The target is a bacterial protein containing a peptidase S9 prolyl oligopeptidase catalytic domain, and the sequence here may be only one domain of it.

Target sequence: MAASTSQHPSELYTFVQGRIERETTSNPWLSRIRLARQEAFNYKADDGLGITSVLIYPLDYEKGKRYPLIVDIHGGPESCYHNGWVSSYGNWGQVAAARGYFVFMPNYRASTGRGVAFAKEGLGDLAGKEFTDVLDGIDELVDMGLVDSKRVGIGGGSYGGYFSAWAATKHSKRFAASCVFVGVSNQISKRNTTDIPYEDYYVHWGMWTYEDFEKVWDRSPVKWAKGSTTPTLILHGKEDPRVHPSQSLELYRSLKVHGKAPVRLVWYPGEGHGNRRNPARLDFIMRTMDWFDHYLQDGSSGMPPAELSYPD

The binder is a 64-residue miniprotein that starts as: MRISVRRNGDDSIYVVFLRDANGRPIVFYLEVDPDTTPEEAAEEALRIIRERRRDRREGRFVVV

A model of the two together, with the target as the first chain:
């Protein structure tokens, strides 16, 4: 299913000033409305474990040139834990590729679709080897001459939001921007505010969190917020029963008080664990891409404007 | 405003193309009923764009 949408003109419709035009192959800007090349990218973790992933190329990729990267981390307990393709509305793939990014979508250990043994590699070791699987993939892309190591961003929802918060704190020197969506930031407080506490035991820790608070705290992004240099955008539905919105508030406050980089918090009243309404989904894509562009493309300081705009 | 739509091999999804104020591409996946026409998808995309603006103004997206 990689670049399978090479079909163009007979199915493309353009609307200008409220009028509908069927695009033809003679339309000059039609060639700029293409989907980017996608491929399987398999690599080895530092310990030799094979990791599968999806890699999406910048639309106008030129061999020998280095590009910024967005690491797109899918979450766990929702149906987004697959090593899935570009059909998720929370996926930056084609929008980022059209803006000149590589997009890397790793199936870190603990991902489903590789059998029980692979899924269990992450048990009790949250953000441990499963996160270094991600770093190893980034390093491989840099070593291949594809990615500029100083322009790496990361984002994701749910468990992918946890990874993105972890990246922005514990590993902030590796990431120039982070977008945290409905993410976990304090594993201690997450336990008693989630609507799925048994998954926390059986899927994540292999223990109850009171059995080792030191480890649970150690794997909490908020512990590591002091001195963070990663601009971080935090977004959360206010009615999220799975990852309570307080997780995003804790991260925001920790980074605002103790971090060294810009931090922004966006609430989506009426939304839960993920955005369901199309206007909120559009806001998410536009706002996160604006964040990544600001820090990874434009080399800008400060924050982008809080208000999004469209062409008249 | 220029909005382009097409199916992406899945009858339930239109891919919507537009540009932001800086001319940078926006690609958005719009879930639709399988019999949705391109005209209907484009009108829905326009409604979503207007609704996002209204939602922001009315506090349904809160930037802290």
């Amino acid at each position: 299913m990689a670049a399978s949408t090479s079909q163009h003109p007979s199915e493309l419709y353009t609307f200008v000033q409220g009028r509908i035009e069927r695009e033809t192959t003679s339309n000059p800007w039609l060639s700029r409305i293409r989907l980017a090349r996608q491929e399987a990218f398999n690599y080895k973790a530092d310990d030799g474990l094979g990791i599968t992933s999806v890699l999406i190329y910048p639309l106008d990729y030129e061999k020998g040139k280095r590009y910024p990267l967005i690491v797109d981390i899918h979450g766990g307990p929702e149906s987004c834990y697959h090593n899935g393709w570009v059909s998720s509305y929370g996926n930056w793939g084609q929008v980022a590729a059209a803006r000149g990014y590589f997009v890397f979508m790793p199936n870190y250990r603990a991902s489903t679709g590789r059998g029980v043994a692979f899924a269990k590699e992450g048990l009790g070791d949250l953000a441990g080897k499963e996160f270094t699987d991600v770093l190893d993939g980034i390093d491989e892309l840099v070593d291949m001459g594809l990615v500029d190591s100083k322009r790496v961003g990361i984002g994701g929802g749910s468990y992918g939001g946890y990874f993105s918060a972890w990246a922005a704190t514990k590993h902030s020197k590796r990431f120039a921007a982070s977008c945290v969506f409905v993410g976990v930031s304090n594993q201690i407080s997450k336990r008693n505010t989630t609507d799925i506490p048994y998954e926390d035991y059986y899927v994540h820790w292999g223990m109850w969190t009171y059995e080792d608070f030191e480890k649970v705290w150690d794997r909490s992004p908020v512990k590591w917020a002091k001195g963070s240099t990663t601009p971080t955008l935090i977004l959360h539905g206010k009615e999220d029963p799975r990852v309570h919105p307080s997780q995003s508030l804790e991260l925001y406050r920790s980074l605002k008080v103790h971090g060294k980089a810009p931090v922004r918090l966006v609430w989506y009243p009426g939304e839960g664990h993920g955005n369901r309404r199309n206007p909120a989904r559009l806001d998410f894509i536009m706002r996160t891409m604006d964040w990544f562009d600001h820090y990874l493309q434009d080399g800008s300081s400060g924050m982008p404007p809080a208000e999004l705009s469209y062409p008249d | 405003m220029r909005i382009s739509v097409r199916r992406n091999g899945d009858d339930s999804i239109y891919v919507v193309f537009l540009r932001d104020a800086n001319g940078r591409p926006i690609v958005f996946y719009l879930e639709v009923d399988p019999d949705t026409t391109p005209e209907e998808a484009a009108e829905e995309a326009l409604r979503i764009i207007r609704e996002r603006r209204r939602d922001r103004r009315e506090g349904r997206f809160v930037v802290v």

The site spans a target strand at Tyr13 to Val16, a second strand at Arg264 to Tyr268, a helix beginning at Asn278, and the tail around Tyr310. All structures and binding outcomes here are computed predictions, not measurements. Each step makes one change to the incumbent, the best binder so far.

## Step 1: Asn8→Trp

What does Asn8→Trp mean for target engagement? Engagement is predicted to be far weaker. Asn8 sits in a binder loop and only grazes target Leu35. With tryptophan, the binder cannot be placed reliably, so there are no new contacts to interpret. The large ring may simply not fit, and the starting design remains the incumbent.

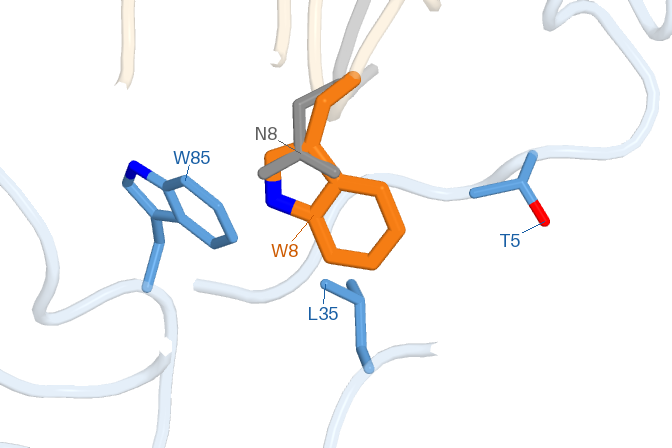
Asn8→Trp, with the old side chain in gray, the new one in orange, and target Thr5, Leu35 and Trp85 in blue. These views use one predicted model apiece and draw its polar contacts as dashes; the text counts only contacts that most of the models share.

## Step 2: Leu30→Trp

Is binding diminished or enhanced in the Leu30→Trp variant? Predicted binding is diminished, so leucine stays. On the binder's third strand, both side chains merely brush target Asn278. The extra bulk adds no contact there, though that alone does not explain the decline.

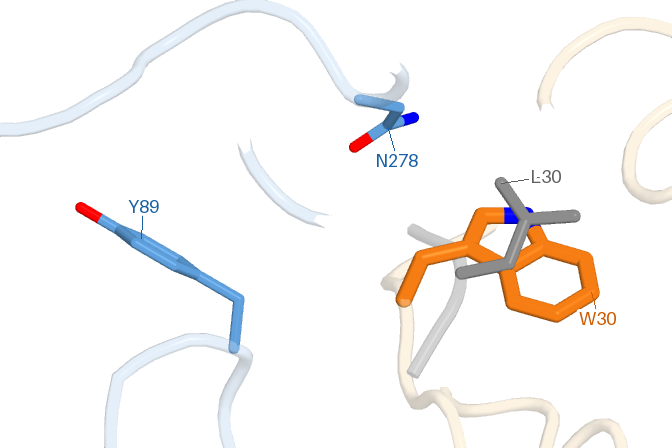
Leu30→Trp beside target Tyr89 and Asn278.

## Step 3: Tyr29→Val

In what direction, if any, does Tyr29→Val move binding? Downward, in the prediction. This third-strand tyrosine lightly touches target Val86, Ser88 and Gln94, while valine reaches only Ser88. The ring's broader coverage may be useful even though each touch is light, and tyrosine is retained.

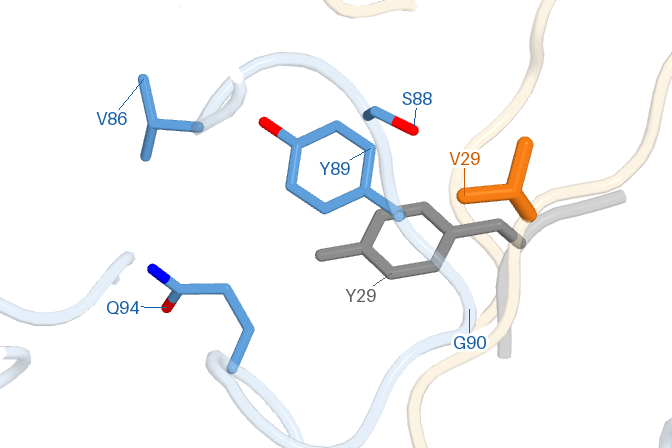
Tyr29→Val with target Val86, Ser88, Tyr89, Gly90 and Gln94.

## Step 4: Leu18→Ala

What does Leu18→Ala do to binding? It greatly impairs predicted binding and is discarded. Leucine, on the binder's second strand, rests against target Tyr310, whereas alanine has no lasting contact. Binder Phe28 also loses its packing against target Asn278 and Arg281, although other contacts form. Leucine may therefore help position the neighboring parts of the binder.

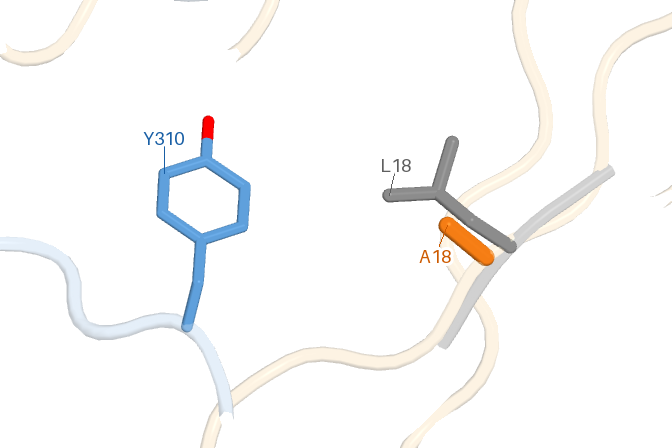
Leu18→Ala beside target Tyr310.

## Step 5: Glu51→Asn

What consequence would you expect Glu51→Asn to have for engagement? The modelled engagement is much weaker, so glutamate remains. From the binder's helix it lies against target Pro279, while the shorter, neutral asparagine holds no steady contact. Amid some gains elsewhere, binder Leu18 and Phe28 lose packing too, suggesting a disturbance beyond one residue.

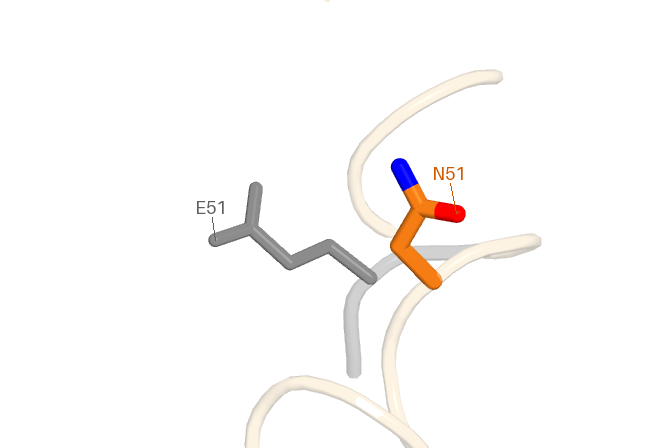
Glu51→Asn, with the old binder laid onto the new pose and no target residue near enough to draw.

## Step 6: Ile26→Met

Does the Ile26→Met variant have enhanced or diminished binding? Computed binding is diminished, and isoleucine stays. This third-strand residue packs against target Met286, and methionine reaches target Ile285 as well. However, binder Leu18, Glu51 and Arg52 each lose a packing contact. The longer chain may gain its reach at the expense of the surrounding fit.

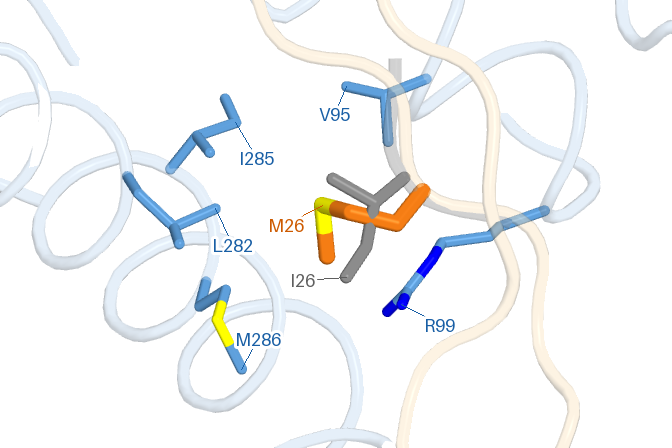
Ile26→Met among target Val95, Arg99, Leu282, Ile285 and Met286.

## Step 7: Ala21→Gly

Which way, if at all, does Ala21→Gly shift binding? Predicted binding moves upward, and this variant becomes the incumbent. In a binder loop, alanine leans on target Ser309, while glycine forms a backbone-to-backbone hydrogen bond with it. Glycine allows backbone angles that other residues resist, which may let the loop align with the target's tail.

Binder Leu18 loses its contact with target Tyr310 here too, so that loss alone probably does not explain step 4.

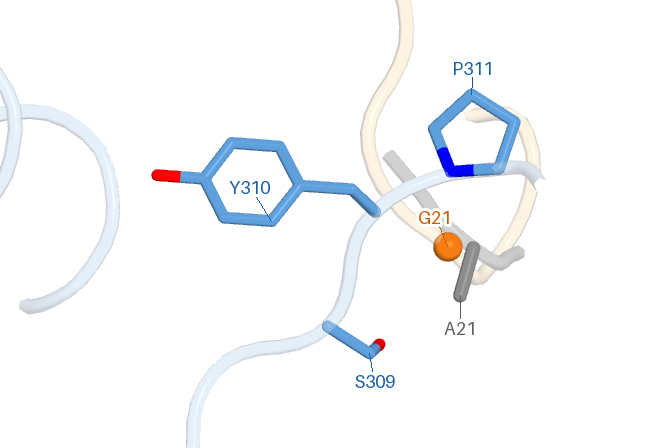
Ala21→Gly alongside target Ser309, Tyr310 and Pro311.

## Step 8: Ser4→Ala

How does Ser4→Ala affect binding? It impairs modelled binding, so the Gly21 incumbent stands. Serine, on the binder's first strand, touches target Leu12 and hydrogen bonds to target Thr14. Alanine instead packs against target Trp29. New backbone bonds appear nearby, but they apparently do not make up for the missing hydroxyl and the contacts lost elsewhere.

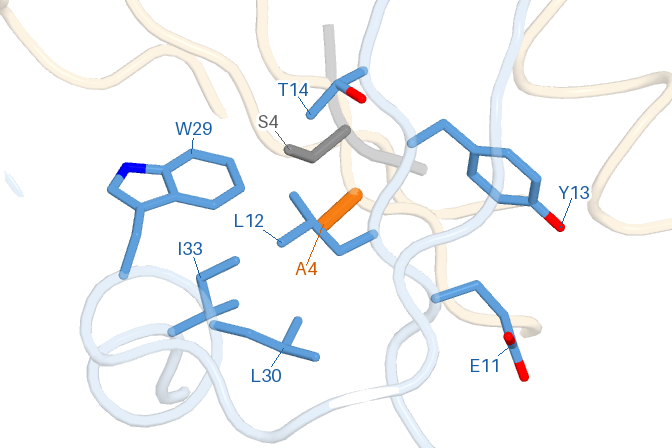
Ser4→Ala with target residues including Leu12, Thr14 and Trp29.

## Step 9: Ile3→Met

What follows for target engagement from Ile3→Met? Weaker engagement is predicted, and the change is dropped. This first-strand position keeps its backbone bond to target Phe15, and methionine adds packing on that residue. Meanwhile, binder Ile48 and Ile49 lose contact with target Leu282 and Tyr310, respectively. As in step 6, a local gain may carry a distant cost.

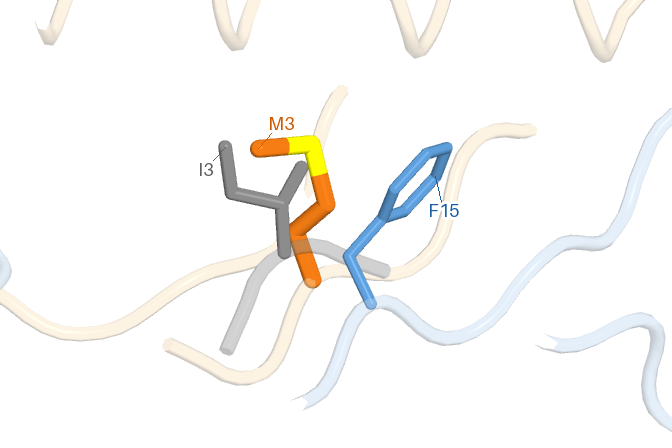
Ile3→Met beside target Phe15.

## Step 10: Arg7→Ser

Is binding any different in the Arg7→Ser variant? Yes, it is predicted to be diminished, so arginine is kept. In the incumbent, this loop residue makes a backbone hydrogen bond with target Ser10. Serine only skims target His8 and Pro9. Because the lost bond involves backbone, the side chain may matter through how the loop sits.

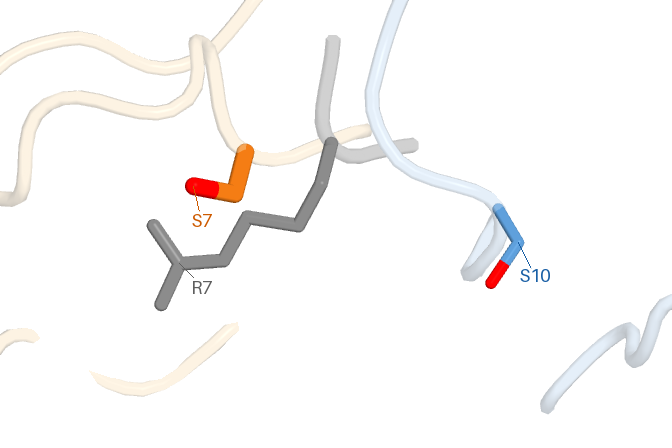
Arg7→Ser beside target Ser10.

## Step 11: Val62→Arg

Where, if anywhere, does Val62→Arg take binding? Computed binding goes down, and valine stays. Near the binder's end, both residues bond through the backbone to target Trp267 and lie against it and target Pro269. These unchanged contacts do not explain the result, although a compact nonpolar side chain may suit those two rings better than a long, charged one.

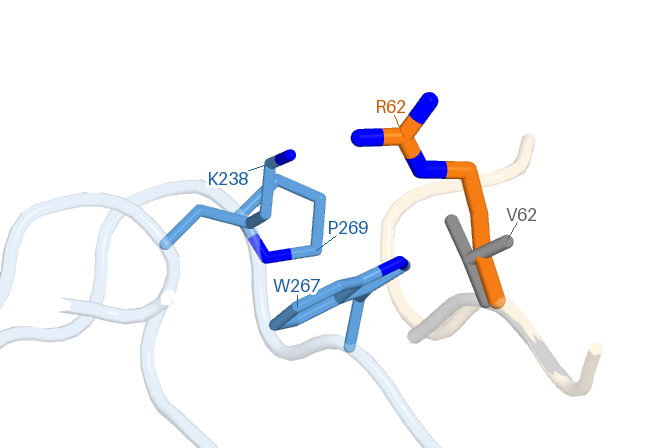
Val62→Arg with target Lys238, Trp267 and Pro269.

## Step 12: Arg53→Pro

What effect does Arg53→Pro have on binding? It severely impairs predicted binding and is set aside. Arginine, in the binder's helix, rests on target Tyr310, while proline makes no persistent contact. Proline also lacks the amide hydrogen used in helical hydrogen bonds, so it may distort the helix.

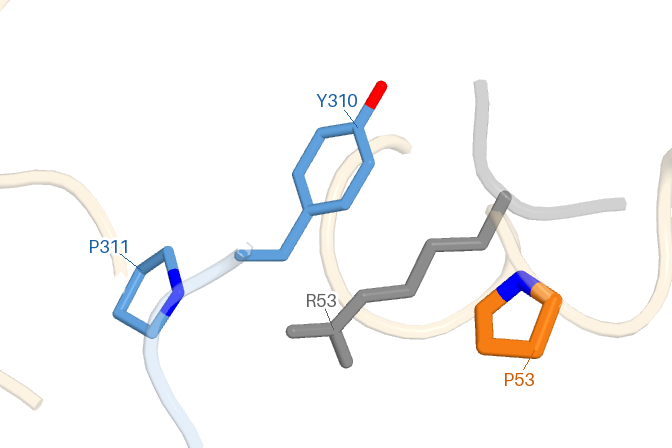
Arg53→Pro beside target Tyr310 and Pro311.

## Step 13: Arg52→Ala

How should engagement respond to Arg52→Ala? It is predicted to strengthen, and the change joins Gly21 in a new incumbent. This helical arginine packs against target Pro279, Leu282, Asp283, Leu308 and Tyr310. It forms a salt bridge with Asp283 and a hydrogen bond with Tyr310, but also lies near the positive charge of target Arg287.

Alanine keeps only the packing on Pro279 and Tyr310. Some contacts vanish elsewhere, while binder Gly21 gains a backbone bond to target Tyr310 and binder Asn22 a hydrogen bond to target Ser309. Removing bulk and repulsion may let the target's tail settle against the binder.

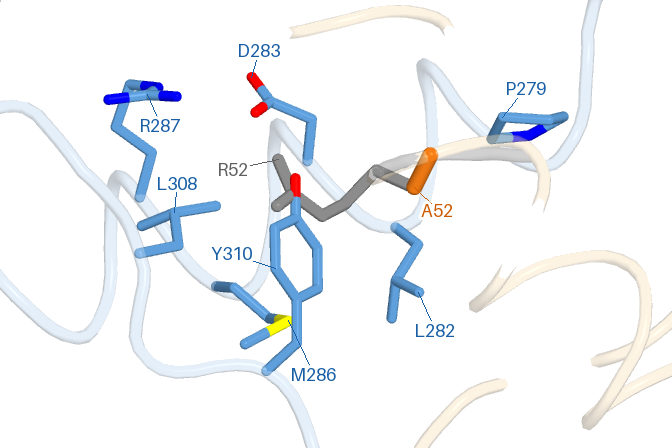
Arg52→Ala with target residues including Pro279, Asp283, Arg287 and Tyr310.

## Step 14: Asn8→Asp

Is binding altered in the Asn8→Asp variant? Predicted binding is about the same, so the incumbent stands. The loop asparagine now rests on target Trp85. Aspartate keeps that contact and adds hydrogen bonds to target Trp85 and Ser87, without evident benefit. Together with step 1, this suggests that size matters more than charge here.

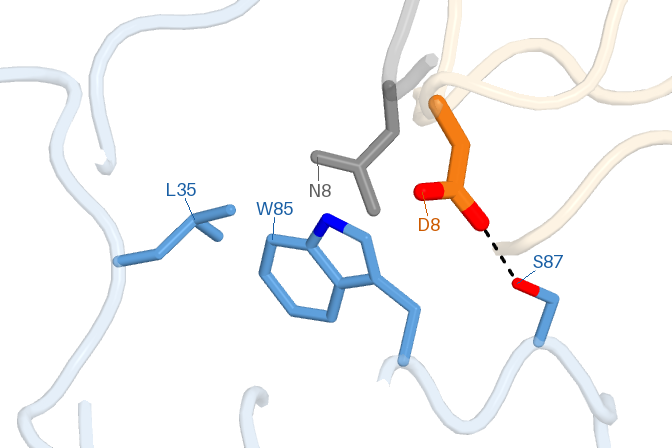
Asn8→Asp with target Leu35, Trp85 and Ser87.

## What the predictions favor

The best design carries Ala21→Gly/Arg52→Ala: MRISVRRNGDDSIYVVFLRDGNGRPIVFYLEVDPDTTPEEAAEEALRIIREARRDRREGRFVVV

It is predicted to bind far better than the starting design, and its interface is modelled with confidence.

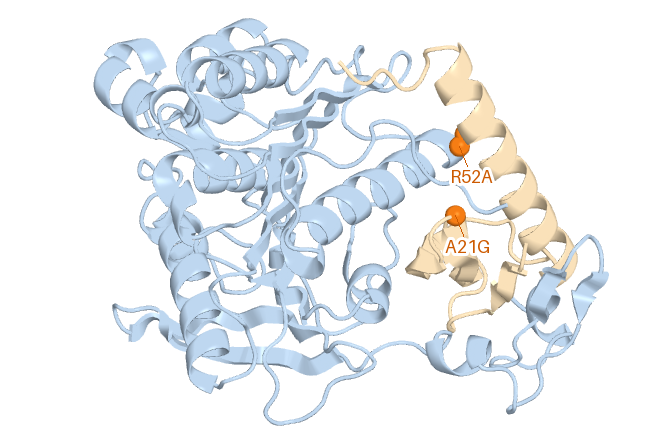
The final complex, with the target in pale blue, the binder in pale orange, and Ala21→Gly/Arg52→Ala as orange spheres.

In the modelled interface, backbone hydrogen bonds join binder Ile3 and Val5 to target Phe15 and Tyr13, binder Gly21 to the target's tail, and binder Val62 and Val64 to target Trp267 and Leu265. Binder Ile26, Phe28, Ile48 and Phe61 cover the target helix that begins at Asn278. Binder Arg24, Glu31, Asp55 and Arg56 add salt bridges, whose individual worth is untested.

Within the binder, the predictions favor glycine at 21 and a small, uncharged side chain at 52. They prefer branched nonpolar residues at 3, 18, 26 and 62, along with Leu30, the hydroxyl of Ser4, the ring of Tyr29, and the long side chains of Arg7, Glu51 and Arg53, each judged against just one alternative. They disfavor tryptophan at 8 or 30, proline at 53 in the helix, and methionine at 3 or 26, even though it adds local contact.